# Recognition of ArsD by an antibody Fv

ArsD is a metallochaperone that delivers arsenite to a bacterial efflux pump. The target here came from Bacillaceae, and its sequence may represent a single domain.

Target sequence: MPKIEIFDPALCCSTGVCGPDVDPELTRFAKLHVELQRAGVDASRYNLSQEPGPFVENPEVGAIINEDLSLLPLTAIDGKVVKKGAYPTEAELMDWLQLDEGALRPKQPKNAINLL

Starting Fv: VH: EVQLVESGAEVKKPGASVKVSCKASGYTFTNKILHWVRQAPGQRLEWMGWIVPHDGSTKYSQKFQDRVTITRDTSASTAYMELSSLRSEDTAIYYCARAELLESSSSGKYSMFALVYWGQGTLVTVSS VL: QSALTQPASVSGSPGQSITISCTGTSSDIGRTNYVSWFQQHPGKAPKLMLYDVSYRASGVSSRFSGSKSGNTASLTISGLQAEDEADYYCSSSTGPLAPVFGGGTKLTVL

Predicted structure:
Amino acid sequence: MPKIEIFDPALCCSTGVCGPDVDPELTRFAKLHVELQRAGVDASRYNLSQEPGPFVENPEVGAIINEDLSLLPLTAIDGKVVKKGAYPTEAELMDWLQLDEGALRPKQPKNAINLL
Amino acid sequence: EVQLVESGAEVKKPGASVKVSCKASGYTFTNKILHWVRQAPGQRLEWMGWIVPHDGSTKYSQKFQDRVTITRDTSASTAYMELSSLRSEDTAIYYCARAELLESSSSGKYSMFALVYWGQGTLVTVSS
Amino acid sequence: QSALTQPASVSGSPGQSITISCTGTSSDIGRTNYVSWFQQHPGKAPKLMLYDVSYRASGVSSRFSGSKSGNTASLTISGLQAEDEADYYCSSSTGPLAPVFGGGTKLTVL
């Protein structure tokens, strides 16, 4: 199974809820990242401000961010950058990682306890 | 040619605030991290914080986080450092500096972020 | 905080070699090669001389060399010249783009 690596910009946190505004894209991908791990995918996520090592150790990533930091986030499959400037969609992840349909979905039906 | 040009010297009273500007040219301002570093007379360099101009993200030194605010104006290619509640020990030269990833091998592997380009420094004097 | 220790001063005669030490801990200098050296002449901004322990920045004379052993990094200047008289600072970065500087060393050329 391929390794996926996400190279985050310099965020205060990965969920998008650290600041006064919630970032829906960060929230969306944070959930998807959890599902990747539950599916047994070798998935790592690095934050530039907290973990610069992985960014400089990958020559392709280093070259991209040295030219233009606004191209973060980056997605790499087995060390090769496949997406720049946005987080992966579920469809992209299933394609790149050759996952079965539904592999990234929660298995439980919606629970009545969660009603507002 | 990359240049960082800072605002002129300032004289302030204790308790005031100061805002130092750093105008960048010779590169795309939003693409590179800018740092603020100060140096009091006869003392070491002290890192104060950085900003990612693209999205305005900042990180502050624990020493300064309650008093420093770093901002930018992307349309003016300018970063700002504001230090509040000034004291006499805040008398220092304040530098902006641009971080750069430097290559450490012929394979194109990068090694570290380094402060390659510096502003000329802004003297801030705090006196009663 | 102030994890990097340098001697306050060193001196040498023209043509000699001198070495400036920078001592940190196993958490910084002992853990990574993210070590830089800066030269600062009076009234001037710092100038990057070395990075990644031993790599010279663009335009820096080969008289400047660097090394690391354990928790101590060293800057060596060979063939000492009058213009080498300046303050020298080491720095280390062990985390998120937040350099820590040494206390500085004044080099005097006699």
């Amino acid at each position: 199974m391929p390794k996926i690596e996400i190279f985050d910009p310099a965020l205060c946190c990965s969920t998008g809820v650290c600041g006064p505004d919630v970032d829906p894209e960060l929230t969306r991908f944070a959930k998807l990242h959890v599902e990747l791990q539950r599916a047994g995918v070798d998935a790592s996520r690095y934050n530039l401000s907290q973990e610069p090592g992985p960014f400089v150790e990958n020559p392709e990533v280093g070259a991209i961010i040295n030219e233009d930091l606004s191209l973060l986030p980056l997605t790499a499959i087995d060390g090769k950058v496949v997406k720049k400037g946005a987080y992966p969609t579920e469809a992209e992840l299933m394609d790149w990682l050759q996952l079965d349909e539904g592999a990234l979905r929660p298995k439980q039906p919606k629970n009545a306890i969660n009603l507002l | 040619e990359v240049q960082l040009v800072e605002s002129g010297a300032e004289v302030k009273k204790p308790g005031a605030s100061v805002k130092v500007s750093c105008k960048a040219s010779g590169y795309t301002f939003t693409n590179k991290i800018l740092h603020w570093v100060r140096q009091a007379p006869g003392q070491r360099l002290e890192w104060m914080g950085w900003i990612v101009p693209h999205d305005g993200s900042t990180k502050y030194s624990q020493k300064f986080q309650d008093r420093v605010t770093i901002t930018r104006d992307t349309s003016a290619s300018t970063a700002y450092m504001e230090l509040s509640s000034l004291r006499s020990e805040d008398t220092a030269i304040y530098y902006c500096a641009r971080a750069e990833l430097l290559e450490s091998s012929s394979s194109g592997k990068y090694s570290m972020f380094a402060l390659v380009y510096w502003g000329q420094g802004t003297l801030v004097t705090v006196s009663s | 905080q102030s994890a990097l220790t340098q001697p306050a001063s060193v001196s040498g005669s023209p043509g000699q070699s001198i070495t400036i030490s920078c001592t940190g801990t196993s958490s910084d200098i002992g853990r990574t090669n993210y070590v830089s050296w800066f030269q600062q002449h009076p009234g001037k901004a710092p100038k990057l001389m070395l990075y990644d322990v031993s790599y010279r920045a663009s335009g820096v004379s080969s008289r400047f060399s660097g090394s690391k052993s354990g928790n101590t990094a060293s800057l060596t200047i060979s063939g000492l010249q009058a213009e080498d008289e300046a303050d020298y600072y080491c720095s280390s970065s062990t985390g998120p783009l937040a350099p820590v500087f040494g206390g500085g060393t004044k080099l005097t050329v006699l």

The site was largely helical. It combined nonpolar residues, including Val56, Gly62, Ile65 and Leu69, with the polar Asn66 and the acidic Glu67 and Asp68, while loops supplied Ala10, Leu48 and Ser49. Target residues carry no prefix, and H: and L: mark the antibody's heavy and light chains, each numbered sequentially. All structures and outcomes were computed, and none was measured in an experiment.

## The antibody loops around Leu69 and Val56

The variant H:N31K + H:I33M + H:S57T had a large positive predicted effect and became the running best. In CDR-H1, H:Asn31 had hydrogen-bonded to the Glu67 backbone. H:Lys31 gave up that bond but still lay against Asp68 and kept a main-chain hydrogen bond with Leu69. H:Met33 only grazed Leu69, where isoleucine had packed, and H:Thr57 in CDR-H2 lost the serine's bond to the Ala10 backbone.

The gains appeared elsewhere, as H:Val52 met Leu69, H:Met112 met Pro52 and L:Leu97 met Ser49. Broader packing and a positive charge near acidic residues may both have helped, but no single mutation could be credited.

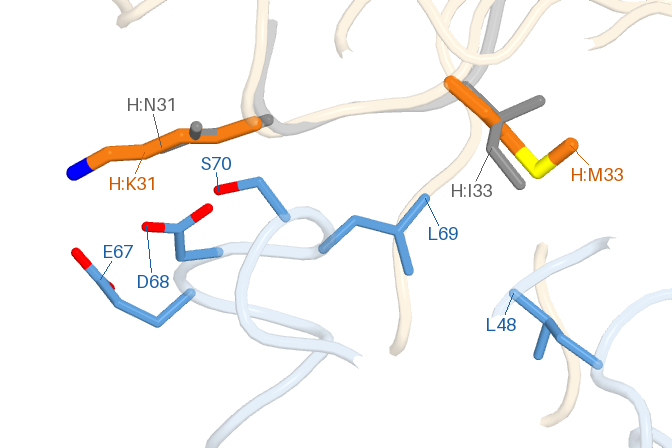
H:N31K and H:I33M near Glu67, Asp68 and Leu69, with old side chains in gray, new ones in orange and target residues in blue. In every panel, a dashed line is a polar contact in that particular model; the text goes by what most predictions agree on, which may be fewer bonds.

For H:Y110F + H:M112Q + L:P96A, the predicted effect was probably negative, and the running best stood. In CDR-H3, H:Phe110 preserved the tyrosine's contacts and added packing against Val56, whereas H:Gln112 kept Pro52 but lost Val56. In CDR-L3, L:Ala96 gained a main-chain bond with Ser49. Replacing methionine with a polar amide on a nonpolar patch may have outweighed these gains.

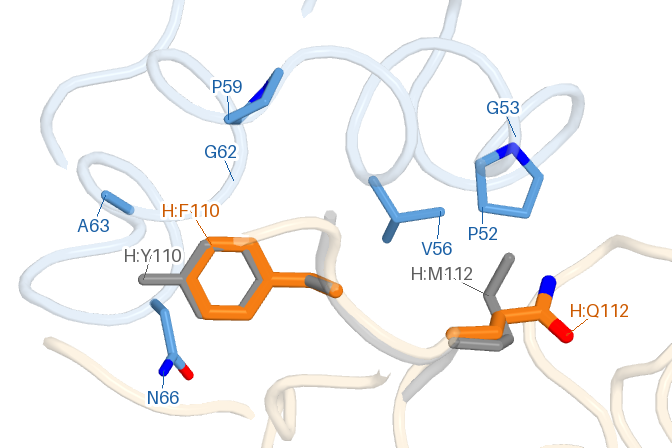
H:Y110F and H:M112Q beside Pro52, Val56, Gly62 and Ala63.

## The acidic edge and the surface around Asn66

H:K31A + L:L97G was strongly negative in its predicted effect. H:Ala31 retained the lysine's contacts with Asp68 and Leu69, though without its charge. In CDR-L3, L:Leu97 had rested against Leu48, Ser49 and Pro52, and glycine made no lasting contact. H:Met33 replaced H:Val52 against Leu69, and H:Tyr110 reached Asn66. The missing leucine side chain was a plausible cause, although the lost charge could also have mattered.

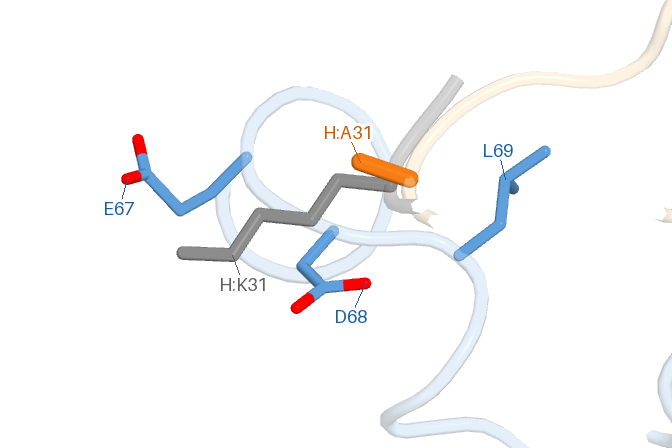
H:K31A beside Glu67, Asp68 and Leu69.

A negative predicted effect followed from H:K31R + H:E100L. H:Arg31 kept the lysine's contacts and added salt bridges to Glu67 and Asp68. In CDR-H3, H:Leu100 only brushed Asn66, as the glutamate had, while H:Phe113 lost its packing against Leu48. The new charge pairs looked favorable, but apparently did not offset the lost packing or some other cost of the mutations.

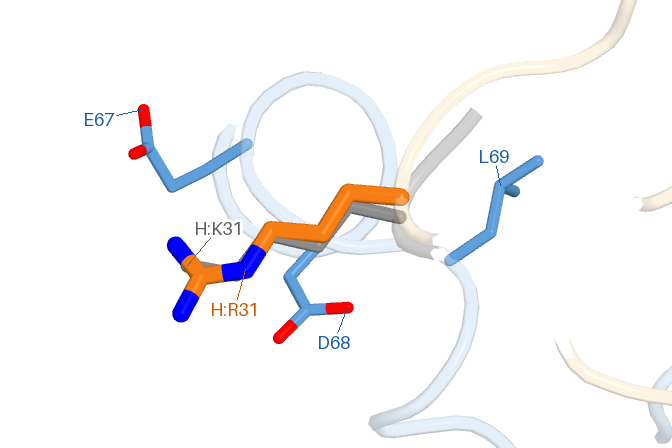
H:K31R with Glu67, Asp68 and Leu69.

With H:T30V + H:K32D + H:L101V, the predicted effect was large and negative. The complex could not be modelled reliably, so only the old contacts offered clues. H:Thr30 had skimmed Ser70, and H:Lys32 had hydrogen-bonded to the Asn66 backbone. H:Leu101 of CDR-H3 had nestled among Val56, Gly62, Ile65 and Asn66, bonding to Asn66 through its own backbone. Aspartate cannot replace lysine as a hydrogen-bond donor and may have been repelled by the acidic edge, while valine may have been too short.

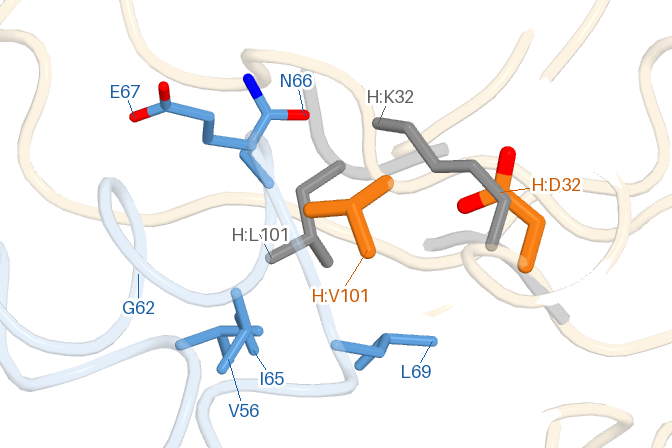
H:L101V and H:K32D with Val56, Gly62, Ile65, Asn66 and Glu67.

The predicted effect of H:K32R + H:L101F + H:G108D was strongly negative. H:Arg32 bonded to the backbones of Asn66 and Glu67, and H:Asp108, like the glycine, hardly met Pro59. H:Phe101 held on to Asn66 but lost Val56, Gly62 and Ile65, and H:Phe113 left Leu48. This suggested that a flat ring fitted the helical surface less well than branched leucine.

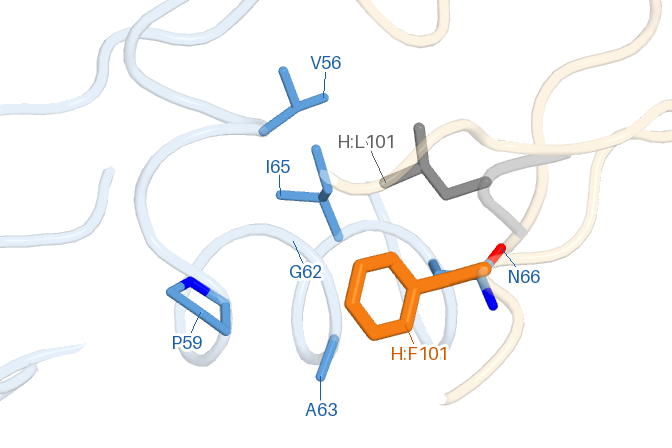
H:L101F near Val56, Gly62, Ile65 and Asn66.

H:K31N + H:E100D produced a large negative predicted effect. The restored H:Asn31 recovered its bond to the Glu67 backbone, and H:Asp100 stayed at the fringe of Asn66. Although H:Met33 and H:Tyr110 gained packing, H:Val52 lost Leu69, H:Met112 lost Pro52, and H:Tyr110 lost its main-chain bond with Val56. Some of the packing that had arrived with lysine thus left with it, hinting at a preference for H:Lys31 without isolating it.

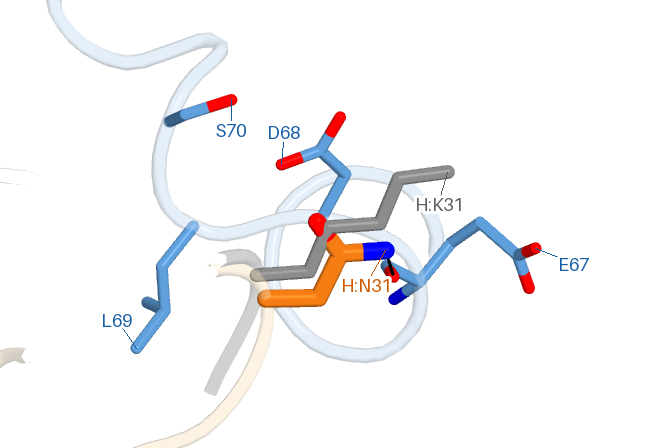
H:K31N beside Glu67, Asp68, Leu69 and Ser70.

## The flanks of the site and CDR-H3

Combining H:H54L + L:L97M gave a strongly negative predicted effect. In CDR-H2, H:Leu54 lay against Ser70 as histidine had. L:Met97 kept Leu48 but lost Ser49 and Pro52, so the unbranched chain seemed to cover this patch less well than leucine. Losing the polar histidine may also have carried a cost. A new salt bridge from H:Lys31 to Asp68 did not rescue the variant.

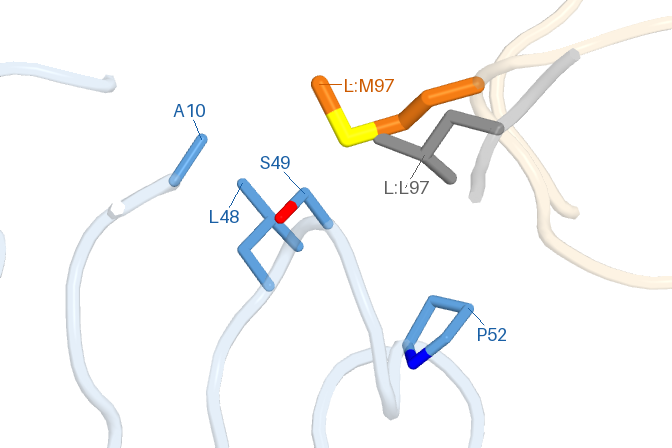
L:L97M with Ala10, Leu48, Ser49 and Pro52.

For H:K31H + H:G108M + H:S111Y, the predicted effect was negative by a wide margin, and no dependable binding geometry emerged. H:Gly108 and H:Ser111 had made only glancing contact with Pro59 and Val56, respectively. Bulky replacements may have crowded or reshaped CDR-H3, and histidine would have offered Asp68 little of the lysine's charge.

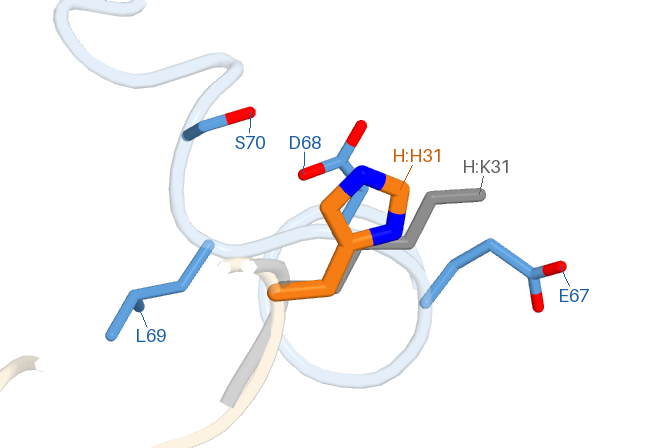
H:K31H with Glu67, Asp68, Leu69 and Ser70.

A large negative predicted effect accompanied H:L101F + H:Y110I + H:F113D. H:Phe101 retained Ile65 and Asn66 but again lost Val56 and Gly62. H:Ile110 kept only Gly62, giving up Ala63 and the main-chain bond with Val56. H:Asp113 had no stable partner where phenylalanine had met Leu48, and L:Leu97 lost Pro52. This widespread erosion of nonpolar packing probably outweighed the contacts gained in CDR-H1, including a salt bridge to Asp68.

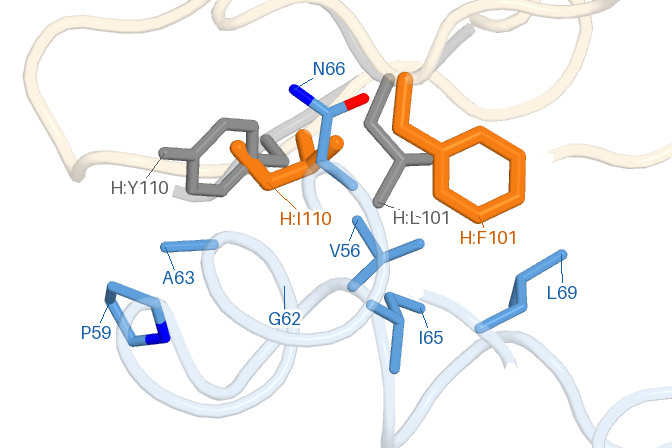
H:L101F and H:Y110I near Val56, Gly62, Ala63, Ile65 and Asn66.

## The periphery and the aromatic contacts

H:S104N + L:A57P had a positive predicted effect, and both mutations entered the running best. Neither position, in CDR-H3 and CDR-L2 respectively, held a persistent contact with the target before or after. The contacts therefore did not explain the gain, although an influence on loop shape was possible.

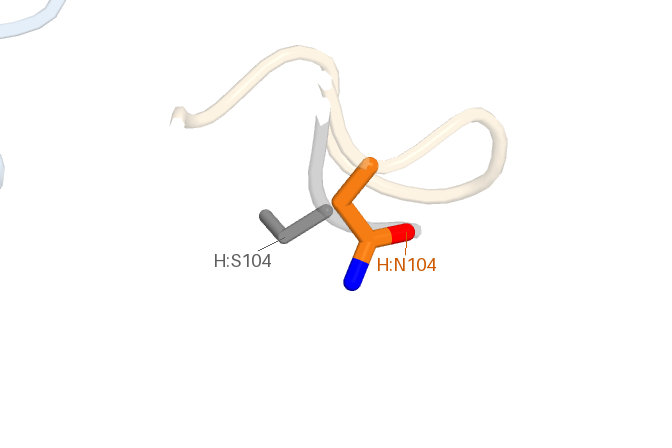
H:S104N, with no target residue near enough to be drawn.

Against this new running best, H:K32N + H:W50H + H:E100S had a strongly negative predicted effect, and the antibody's placement became uncertain. H:Trp50 of CDR-H2 had covered Ala10 and Ser49, H:Lys32 had bonded to the Asn66 backbone, and H:Glu100 had only grazed Asn66. Each replacement was smaller, so insufficient reach was one possible explanation.

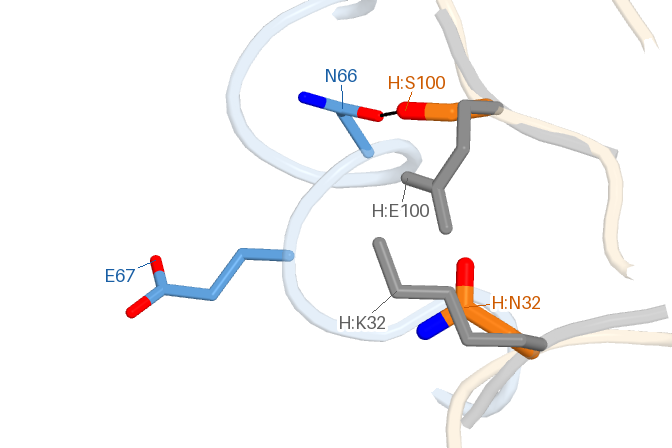
H:K32N and H:E100S with Asn66 and Glu67.

The predicted effect of H:Y110N + H:F113L was large and negative, with no trustworthy model of the complex. In the running best, H:Tyr110 lay across Gly62, Ala63 and Asn66, and H:Phe113 against Leu48. Glycine and alanine leave a shallow helical surface that a ring can cover well. The result was consistent with a need for aromatic bulk at one or both antibody positions.

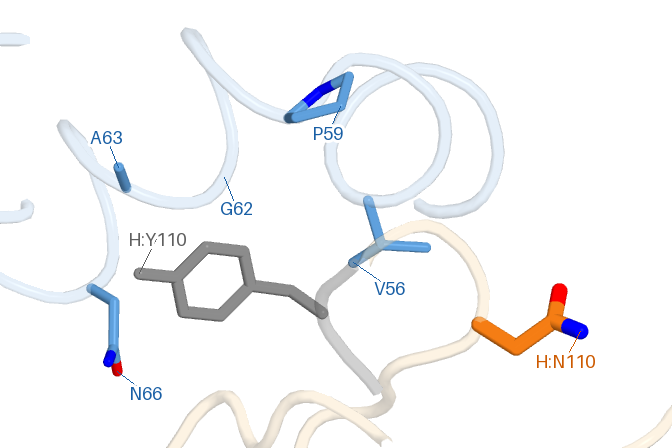
H:Y110N, laid onto the earlier design's pose, near Gly62, Ala63 and Asn66.

## CDR-H2 near Ala10 and Leu48

For H:V52I + H:E100D + L:P99I, the predicted effect was positive, and the variant became the running best. H:Ile52 exchanged the valine's packing against Leu69 for light contact with Ala10 and Leu48. H:Asp100 remained marginal to Asn66, and L:Ile99 in CDR-L3, like the proline, made no lasting contact. H:Met112 gained packing against Val56, which may have contributed. H:E100D was evidently tolerated here, pointing toward H:K31N as the liability in their earlier pairing, although the backgrounds differed.

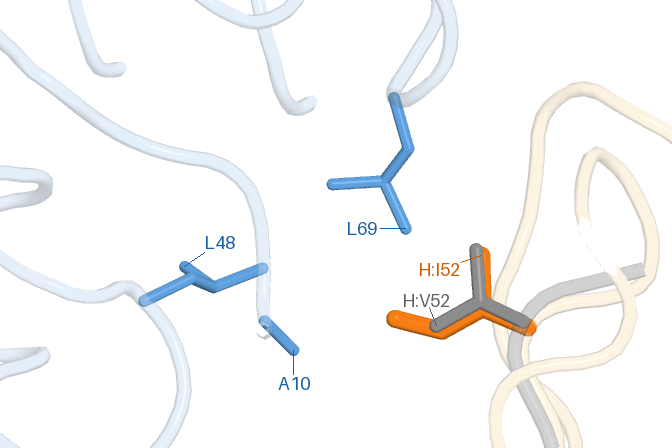
H:V52I with Ala10, Leu48 and Leu69.

## What the ArsD site favored

The best design overall carried H:N31K + H:I33M + H:V52I + H:S57T + H:E100D + H:S104N + L:A57P + L:P99I. Relative to the start, their predicted effect was large and positive, and the interface was modelled with confidence.

Final Fv: VH: EVQLVESGAEVKKPGASVKVSCKASGYTFTKKMLHWVRQAPGQRLEWMGWIIPHDGTTKYSQKFQDRVTITRDTSASTAYMELSSLRSEDTAIYYCARADLLENSSSGKYSMFALVYWGQGTLVTVSS VL: QSALTQPASVSGSPGQSITISCTGTSSDIGRTNYVSWFQQHPGKAPKLMLYDVSYRPSGVSSRFSGSKSGNTASLTISGLQAEDEADYYCSSSTGPLAIVFGGGTKLTVL

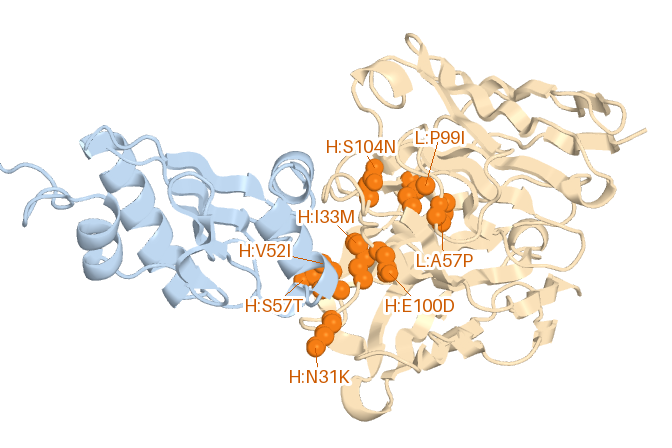
The final complex, with the target in pale blue, the antibody in pale orange and side chains that differ from the start as orange spheres.

The predictions favored close nonpolar packing: branched H:Leu101 among Val56, Gly62 and Ile65, aromatic H:Tyr110 over Gly62 and Ala63, and H:Met112 against Pro52 and Val56. The rings of H:Phe113 and H:Trp50, together with L:Leu97, covered the loop at Leu48 and Ser49. At the acidic edge, lysines were favored, with H:Lys31 beside Asp68 and H:Lys32 bonding to the Asn66 backbone. Hydrogen bonds from the antibody's main chain to Leu69, Asn66 and Ser49 completed the arrangement.

Because mutations always came in groups, these individual preferences remained inferences. The predictions disfavored variants that shrank the packing residues or made them polar, put a ring in place of H:Leu101, or replaced either lysine. Added salt bridges did not compensate in variants that also lost packing, and the later gains came from positions at or beyond the rim while the central side chains stayed intact.